User: The target is the bacterial regulatory protein ArsR: MVQPDKAARVFKVLSVESRVRLIELLKQRSLCVNALARSLAITPAAVSQHLRVLRDAEVVIADKQGYHVHYRINPDTLAQWARIAGSVLQADGVRERVARSLAGTDG

The starting binder is a nanobody, numbered sequentially along its chain: QLQLVESGGGLVQAGGSMRLSCAASRNIVDFLMGWHRQAPGKQRELVAKILFFVKVYADSVKGRFTISRDNTKNTVYLQMNSLKVEDTAVYYCAAFDFKEGKEYWGQGTQVTVSS

In silico complex, binder last:
């Protein structure tokens, strides 16, 4: 069973299109701020703000590689969030309960 | 070294459709690929970009143009629908290599939209 407050925080972080696009890029390869900004055609400052939100939520991990910081996905967080989102959206048995309610004449 | 060759341009009526192709001389999987355009007397502007499955469009073409890629053919496409006279420009294919910081451009293909 999913705690509603945790699920709400997950969806709040993911409700921003730029953050979803950042996650999609980083699932393929670790990238620095400038590469992300160029790929998304947004400013490096905007990318940095989104990455701070994602880092605080442990969705991404900052790695120093020489003089540059690269970001990669935290796969454990994504697996956990997939289970949370999946649990909220799961509707097994709903169709049968509705059918029984409609067929049951004793309200 | 990466060479890019655009094709598919030409004359089209307003409201019509056209598909541009950009053939690359080698594998493009790890390149940021894109289309830019330059109308007479204007600066070159971004039309669309693609990296992996992530696509970005200029506001002026969103909903009308679609960028796609076929990595097995080393080719990037721009499907242009609901064309307007304002879309008249030379269209350039571009590639950016993040590892080397190098940018590559094709020679361009003319798209002319008549009313």
């Amino acid at each position: 069973m999913v705690q509603p407050d945790k699920a709400a925080r997950v969806f709040k972080v993911l409700s921003v299109e730029s953050r979803v696009r950042l996650i999609e890029l980083l699932k393929q390869r670790s990238l620095c701020v400038n590469a992300l900004a160029r790929s998304l055609a947004i400013t490096p400052a905007a990318v940095s703000q989104h990455l701070r939100v994602l880092r605080d939520a442990e969705v991404v991990i900052a790695d120093k590689q020489g003089y540059h910081v690269h970001y990669r996905i935290n796969p454990d967080t994504l697996a956990q969030w997939a289970r949370i989102a999946g649990s909220v959206l799961q509707a097994d048995g709903v169709r049968e309960r509705v059918a029984r309610s409609l067929a049951g004449t004793d309200g | 070294q990466l060479q890019l060759v655009e094709s598919g341009g030409g004359l089209v009526q307003a409201g019509g459709s056209m598909r541009l192709s950009c053939a690359a001389s080698r594998n493009i999987v790890d390149f940021l690929m894109g289309w830019h355009r330059q109308a007479p007397g204007k600066q070159r502007e971004l039309v669309a970009k693609i990296l992996f499955f992530v696509k970005v469009y200029a506001d002026s073409v969103k909903g009308r143009f679609t960028i796609s890629r076929d990595n097995t053919k080393n080719t990037v496409y721009l499907q242009m629908n609901s064309l307007k006279v304002e879309d008249t420009a030379v269209y350039y294919c571009a590639a950016f290599d993040f590892k080397e910081g190098k940018e590559y451009w094709g020679q361009g293909t003319q798209v002319t939209v008549s009313s």

Advisor: The structures here are modelled, so every effect on binding is a prediction rather than a measurement.

User: Is F53Y, in the binder's CDR2, a favourable change for binding?

Advisor: Yes, it is predicted to be favourable, and this variant becomes the working design. F53 has no steady contact with the target, whereas Y53 hydrogen-bonds to the target's E24 and Q28 and rests against both. Elsewhere, the binder's L51 gains contact with the target's S39, and the binder's K49 no longer sits near the like charge of the target's R38. A polar group may suit this position better than a bare phenyl ring.

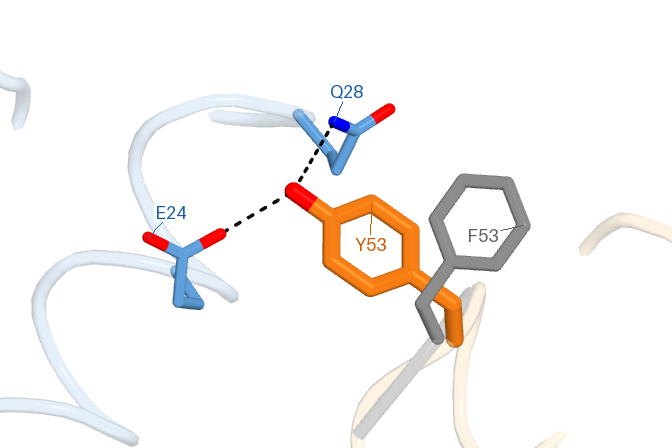
F53Y beside the target's E24 and Q28, with the old side chain in gray, the new one in orange and target residues in blue. Dashes in these pictures mark polar contacts in a single prediction; the discussion ignores those that don't recur across predictions.

User: Quick check on F52M, next door: gain, loss, or wash?

Advisor: A large predicted loss. F52 lies against the target's L25, Q28 and R29, where a helix gives way to a loop. With methionine, no reliable bound arrangement emerges. The flexible chain is still hydrophobic, but probably cannot replace the ring's broad, rigid face.

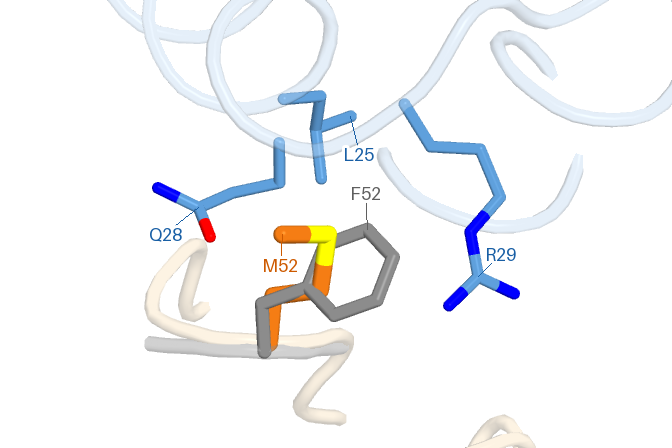
F52M laid onto the working design's pose, near the target's L25, Q28 and R29.

User: What does L51Q, also in CDR2, do to binding?

Advisor: Predicted binding becomes much weaker. L51 nestles against the target's L25 and S39, and the glutamine variant cannot be placed with confidence. An amide beside that target leucine would plausibly give up its water without finding good hydrogen-bond partners.

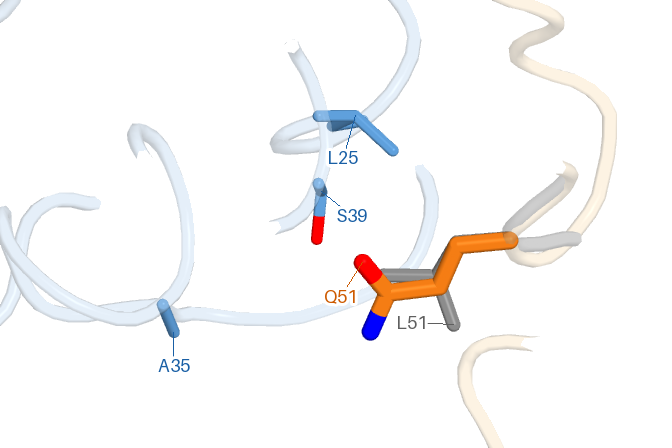
L51Q overlaid on the working design's pose, with the target's L25, A35 and S39.

User: Is the effect of D30Y, in CDR1, on affinity positive, negative, or null?

Advisor: The computed effect is strongly negative. D30 forms a salt bridge with R29 in a target loop. Tyrosine removes the negative charge and adds bulk, either of which could explain why the variant has no convincing position on the target.

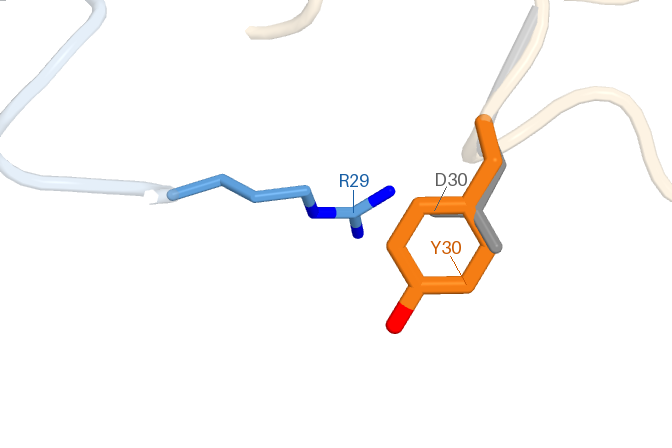
D30Y laid onto the working design's pose, beside the target's R29.

User: Does the D30W variant bind more tightly than the working design?

Advisor: No, it is expected to bind far less tightly. An indole can stack on arginine in principle, but here no dependable complex takes the place of the one with the salt bridge to the target's R29. A small acid seems a better partner than an aromatic ring, and D30 stays.

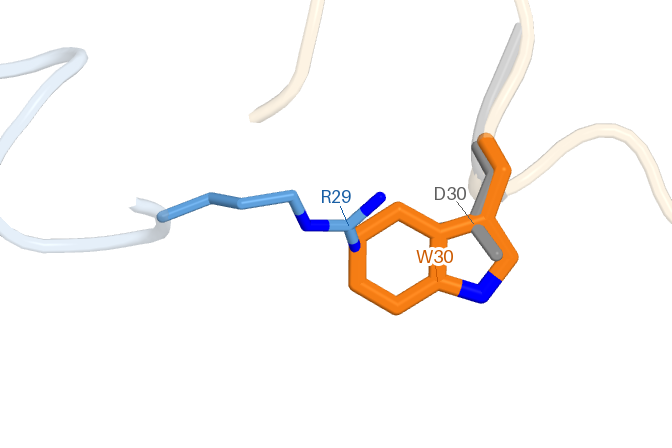
D30W superimposed on the working design's pose, next to the target's R29.

User: Is the version with V54W, in CDR2, a better binder than the working design?

Advisor: No, it is predicted to be much poorer. V54 fits against the target's R21, E24 and L25 on a helix surface. With tryptophan the binder's placement becomes uncertain, suggesting that a space suited to valine cannot take a double ring.

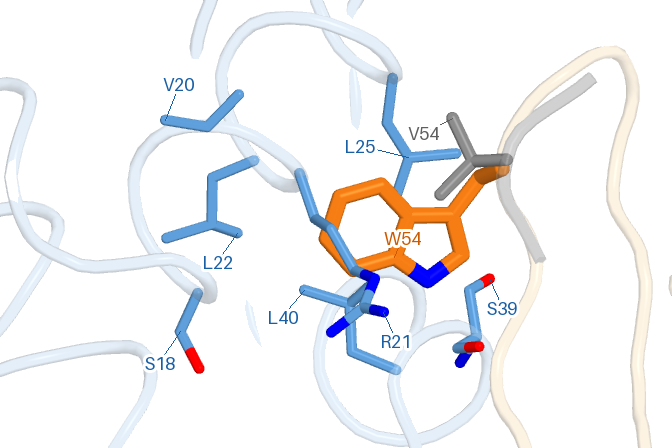
V54W laid onto the working design's pose, among target residues including R21, L22, L25, S39 and L40.

User: Would L51V be a favourable substitution?

Advisor: No, it is modelled as highly unfavourable. Leucine reaches the target's L25 and S39, while the valine variant yields no trustworthy complex. Valine is shorter and branches nearer the backbone. Together with the glutamine result, this suggests that the position needs both hydrophobicity and leucine's reach.

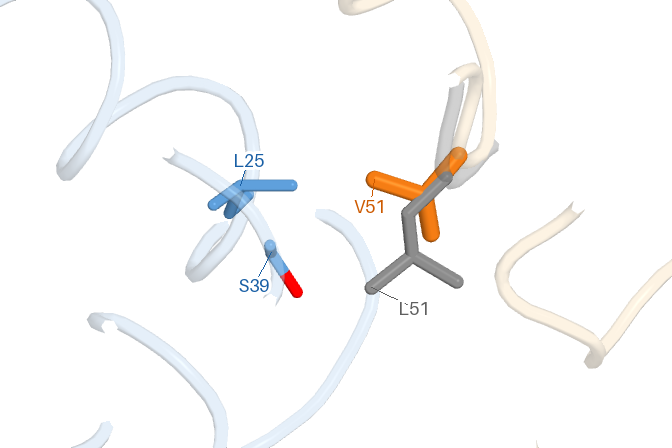
L51V with the target's L25 and S39.

User: And L32W, in CDR1: gain, loss, or wash?

Advisor: A heavy loss, by prediction. L32 sits against the target's helical R38 and S39. With tryptophan, it is unclear how the binder would dock at all. The likely difficulty is size, since an indole could hold the neighbouring binder residues away from the helix.

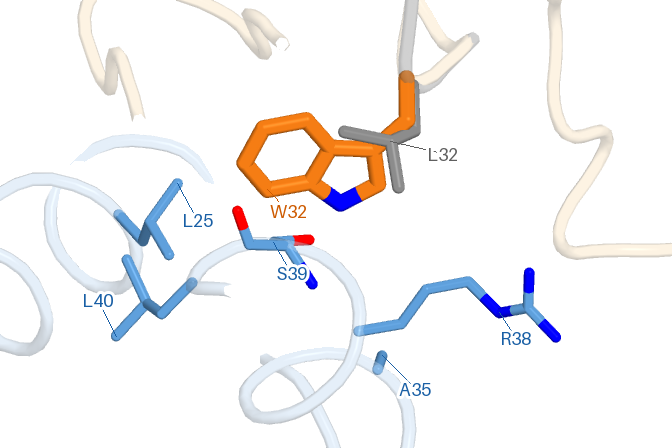
L32W overlaid on the working design's pose, with the target's L25, A35, R38, S39 and L40.

User: What consequence does L32Y have for binding?

Advisor: Modelled binding becomes far weaker. Leucine's fit against the target's R38 and S39 again gives way to an ill-defined complex. Tyrosine's hydroxyl apparently does not compensate for a long, rigid ring, so the working design keeps L32.

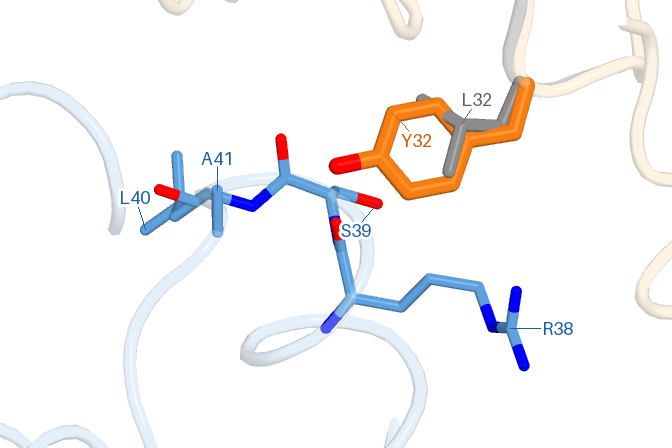
L32Y laid onto the working design's pose, near the target's R38, S39, L40 and A41.

User: Is the effect of F52Q on affinity positive, negative, or null?

Advisor: Sharply negative in the predictions. Without the phenyl ring against the target's L25, Q28 and R29, the binder finds no credible placement. Glutamine could offer hydrogen bonds, but this patch seems to reward covering the leucine and the carbon stems of its polar neighbours.

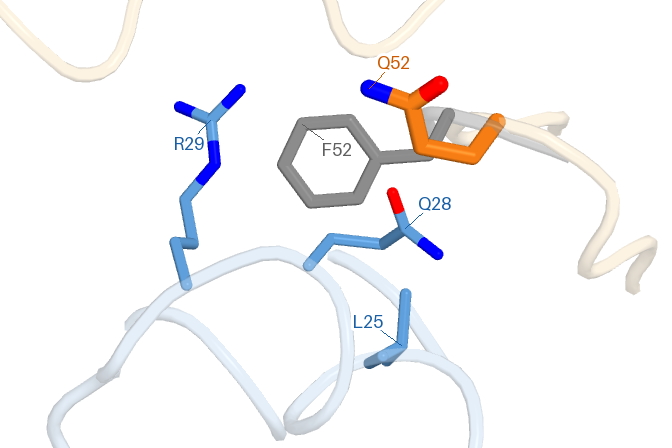
F52Q with the target's L25, Q28 and R29.

User: Does the F52W variant hold the target more tightly than the working design?

Advisor: No, its predicted hold is much looser. Tryptophan keeps an aromatic face for the target's L25, Q28 and R29, yet its binding geometry is unresolved. Aromatic character alone therefore seems insufficient, and the size and outline of phenylalanine probably matter too.

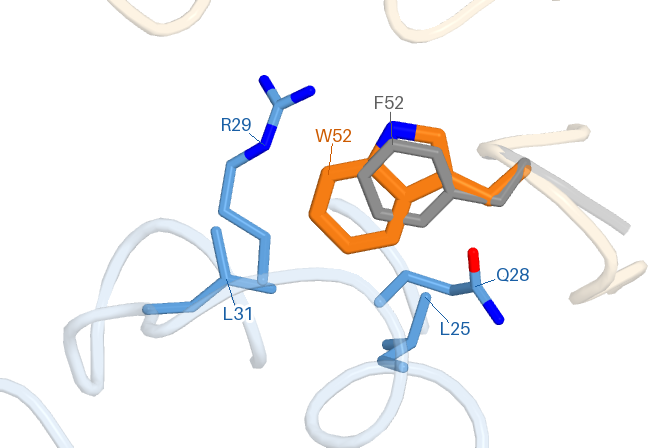
F52W superimposed on the working design's pose, with the target's L25, Q28, R29 and L31.

User: Does F96N, in CDR3, make a better binder?

Advisor: No, a far poorer one is predicted. F96 leans on the target's R38, and the asparagine variant has no reliable bound position. Arginine offers a long carbon chain and a flat charged group, both good partners for a ring, and a short amide probably covers too little of either.

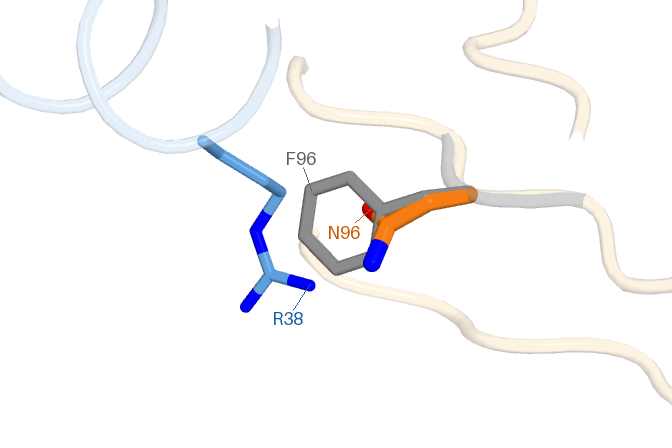
F96N laid onto the working design's pose, beside the target's R38.

User: Back in CDR2, is Y53T a favourable change?

Advisor: Yes, the prediction is favourable, and T53 is carried into the working design. Tyrosine's hydrogen bonds and packing with the target's E24 and Q28 disappear, and threonine makes no lasting contact, so the contacts do not explain the gain. Both residues carry a hydroxyl and outrank phenylalanine, which may point to a preference for polarity here, but tyrosine's hydrogen bonds are evidently dispensable.

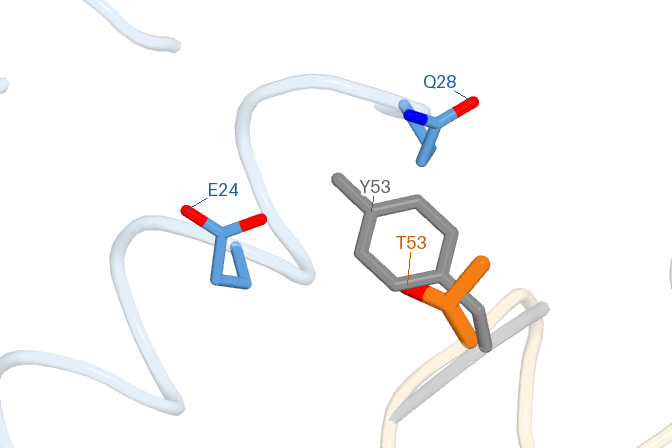
Y53T with the target's E24 and Q28.

User: V56F, further along CDR2: gain, loss, or wash?

Advisor: A large computed loss. V56 makes a hydrophobic contact with the target's L40, and with phenylalanine the complex cannot be modelled with confidence. As both side chains are nonpolar, crowding is the likelier cause.

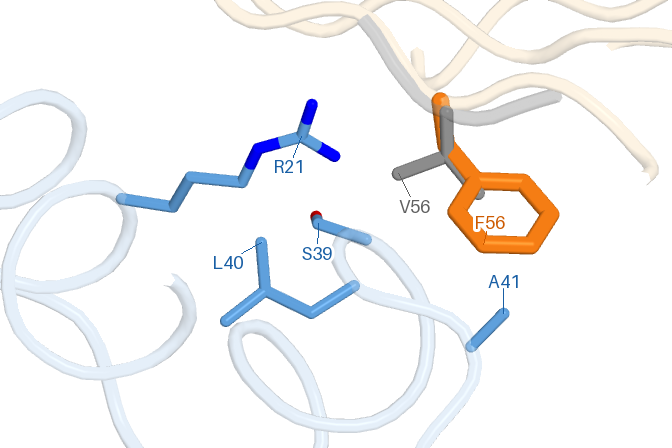
V56F with the target's R21, S39, L40 and A41.

User: What happens to binding with the neighbouring K55A?

Advisor: Predicted binding becomes stronger, so A55 joins T53 in the working design. K55 makes a backbone hydrogen bond to the target's R21. A55 only grazes that arginine, but the binder's V56 now settles against it. Removing a positive charge near R21 may help, as may the new packing, though this variant cannot separate the two.

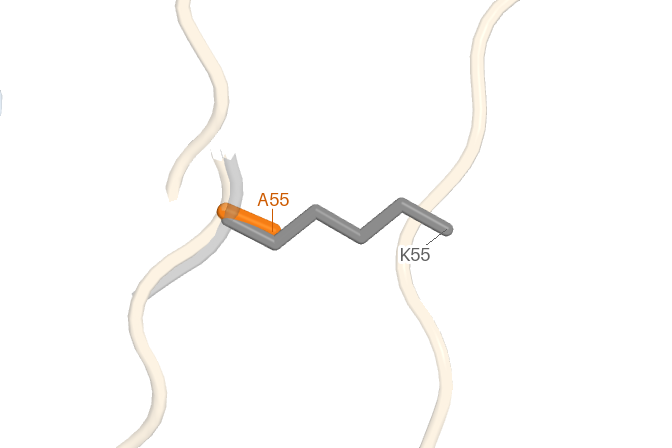
K55A, with no target residue close enough to be drawn.

User: Is the effect of V29K, in CDR1, on affinity positive, negative, or null?

Advisor: The expected effect is negative, so valine stays. The binder's V29 just brushes the target's R29, and lysine makes no stable contact. That small difference explains little, although a new positive charge may be unwelcome near the arginine that pairs with the binder's D30.

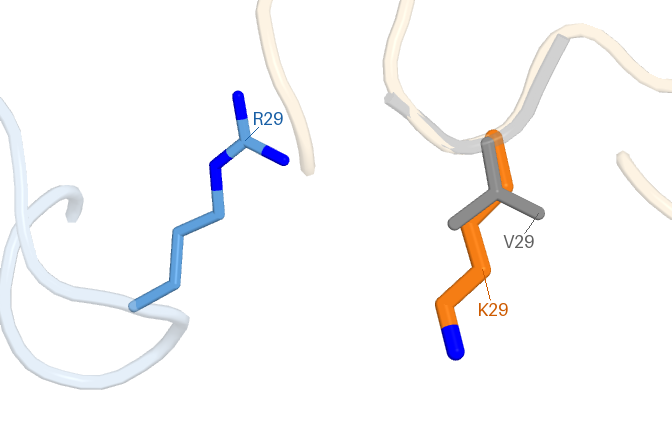
The binder's V29K substitution near the target's R29.

User: Does the F52Y variant bind more tightly than the working design?

Advisor: No, less tightly according to the prediction. Y52 still lies against the target's Q28 and R29 but loses phenylalanine's contact with L25, and the salt bridge from the binder's D30 to the target's R29 also goes. The added hydroxyl may shift the ring enough to disturb both.

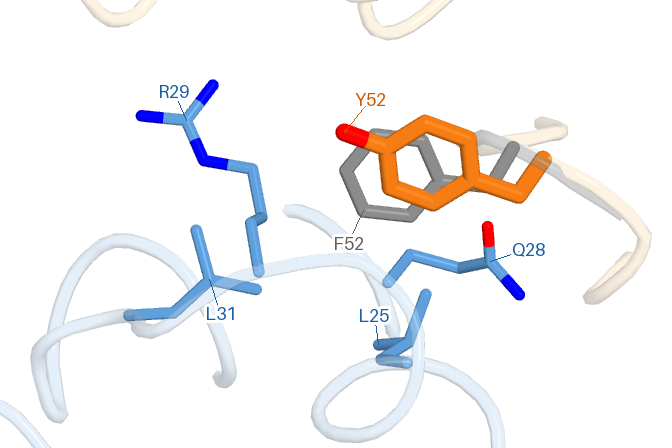
F52Y with the target's L25, Q28, R29 and L31.

User: Which design is best overall?

Advisor: The best carries F53T and K55A relative to the start: QLQLVESGGGLVQAGGSMRLSCAASRNIVDFLMGWHRQAPGKQRELVAKILFTVAVYADSVKGRFTISRDNTKNTVYLQMNSLKVEDTAVYYCAAFDFKEGKEYWGQGTQVTVSS

It is predicted to bind far better than the starting nanobody, with moderate confidence in the modelled interface.

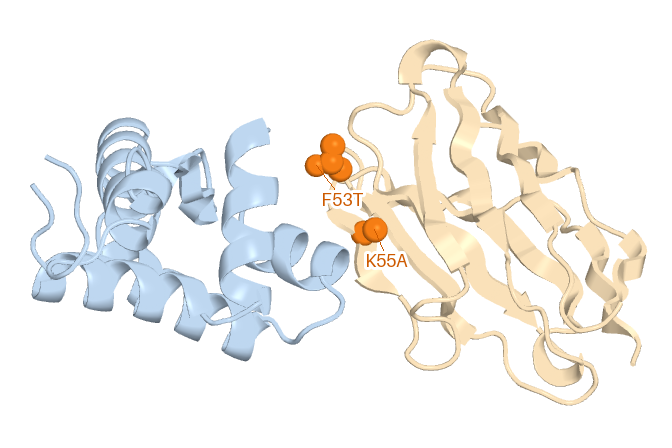
The whole final complex, with the target in pale blue, the binder in pale orange and the changed side chains, T53 and A55, as orange spheres.

User: What does this target want from a binder?

Advisor: The predictions favour closely fitted hydrophobic side chains, supported by acids that pair with the target's arginines. In CDR2, that means leucine at 51 against the target's L25 and S39, and phenylalanine at 52 against its L25, Q28 and R29. Compact valines suit 54, facing the target's R21, E24 and L25, and 56, facing its R21 and L40.

The target's R38 is another focus. The binder's L32, F96 and F98 pack around it, E103 forms a salt bridge with it, and K49 hydrogen-bonds to its backbone, although no variant tests F98, E103 or K49. The target's R29 is best served by keeping aspartate at binder position 30.

The predictions disfavour aromatic replacements at binder positions 30, 32, 54 and 56, amides at 51, 52 and 96, a shorter side chain at 51, and lysine at 29. Even close relatives of phenylalanine fall short at 52. They favour keeping that fitted core and placing small residues beside it, threonine at 53 and alanine at 55, which need hardly touch the target.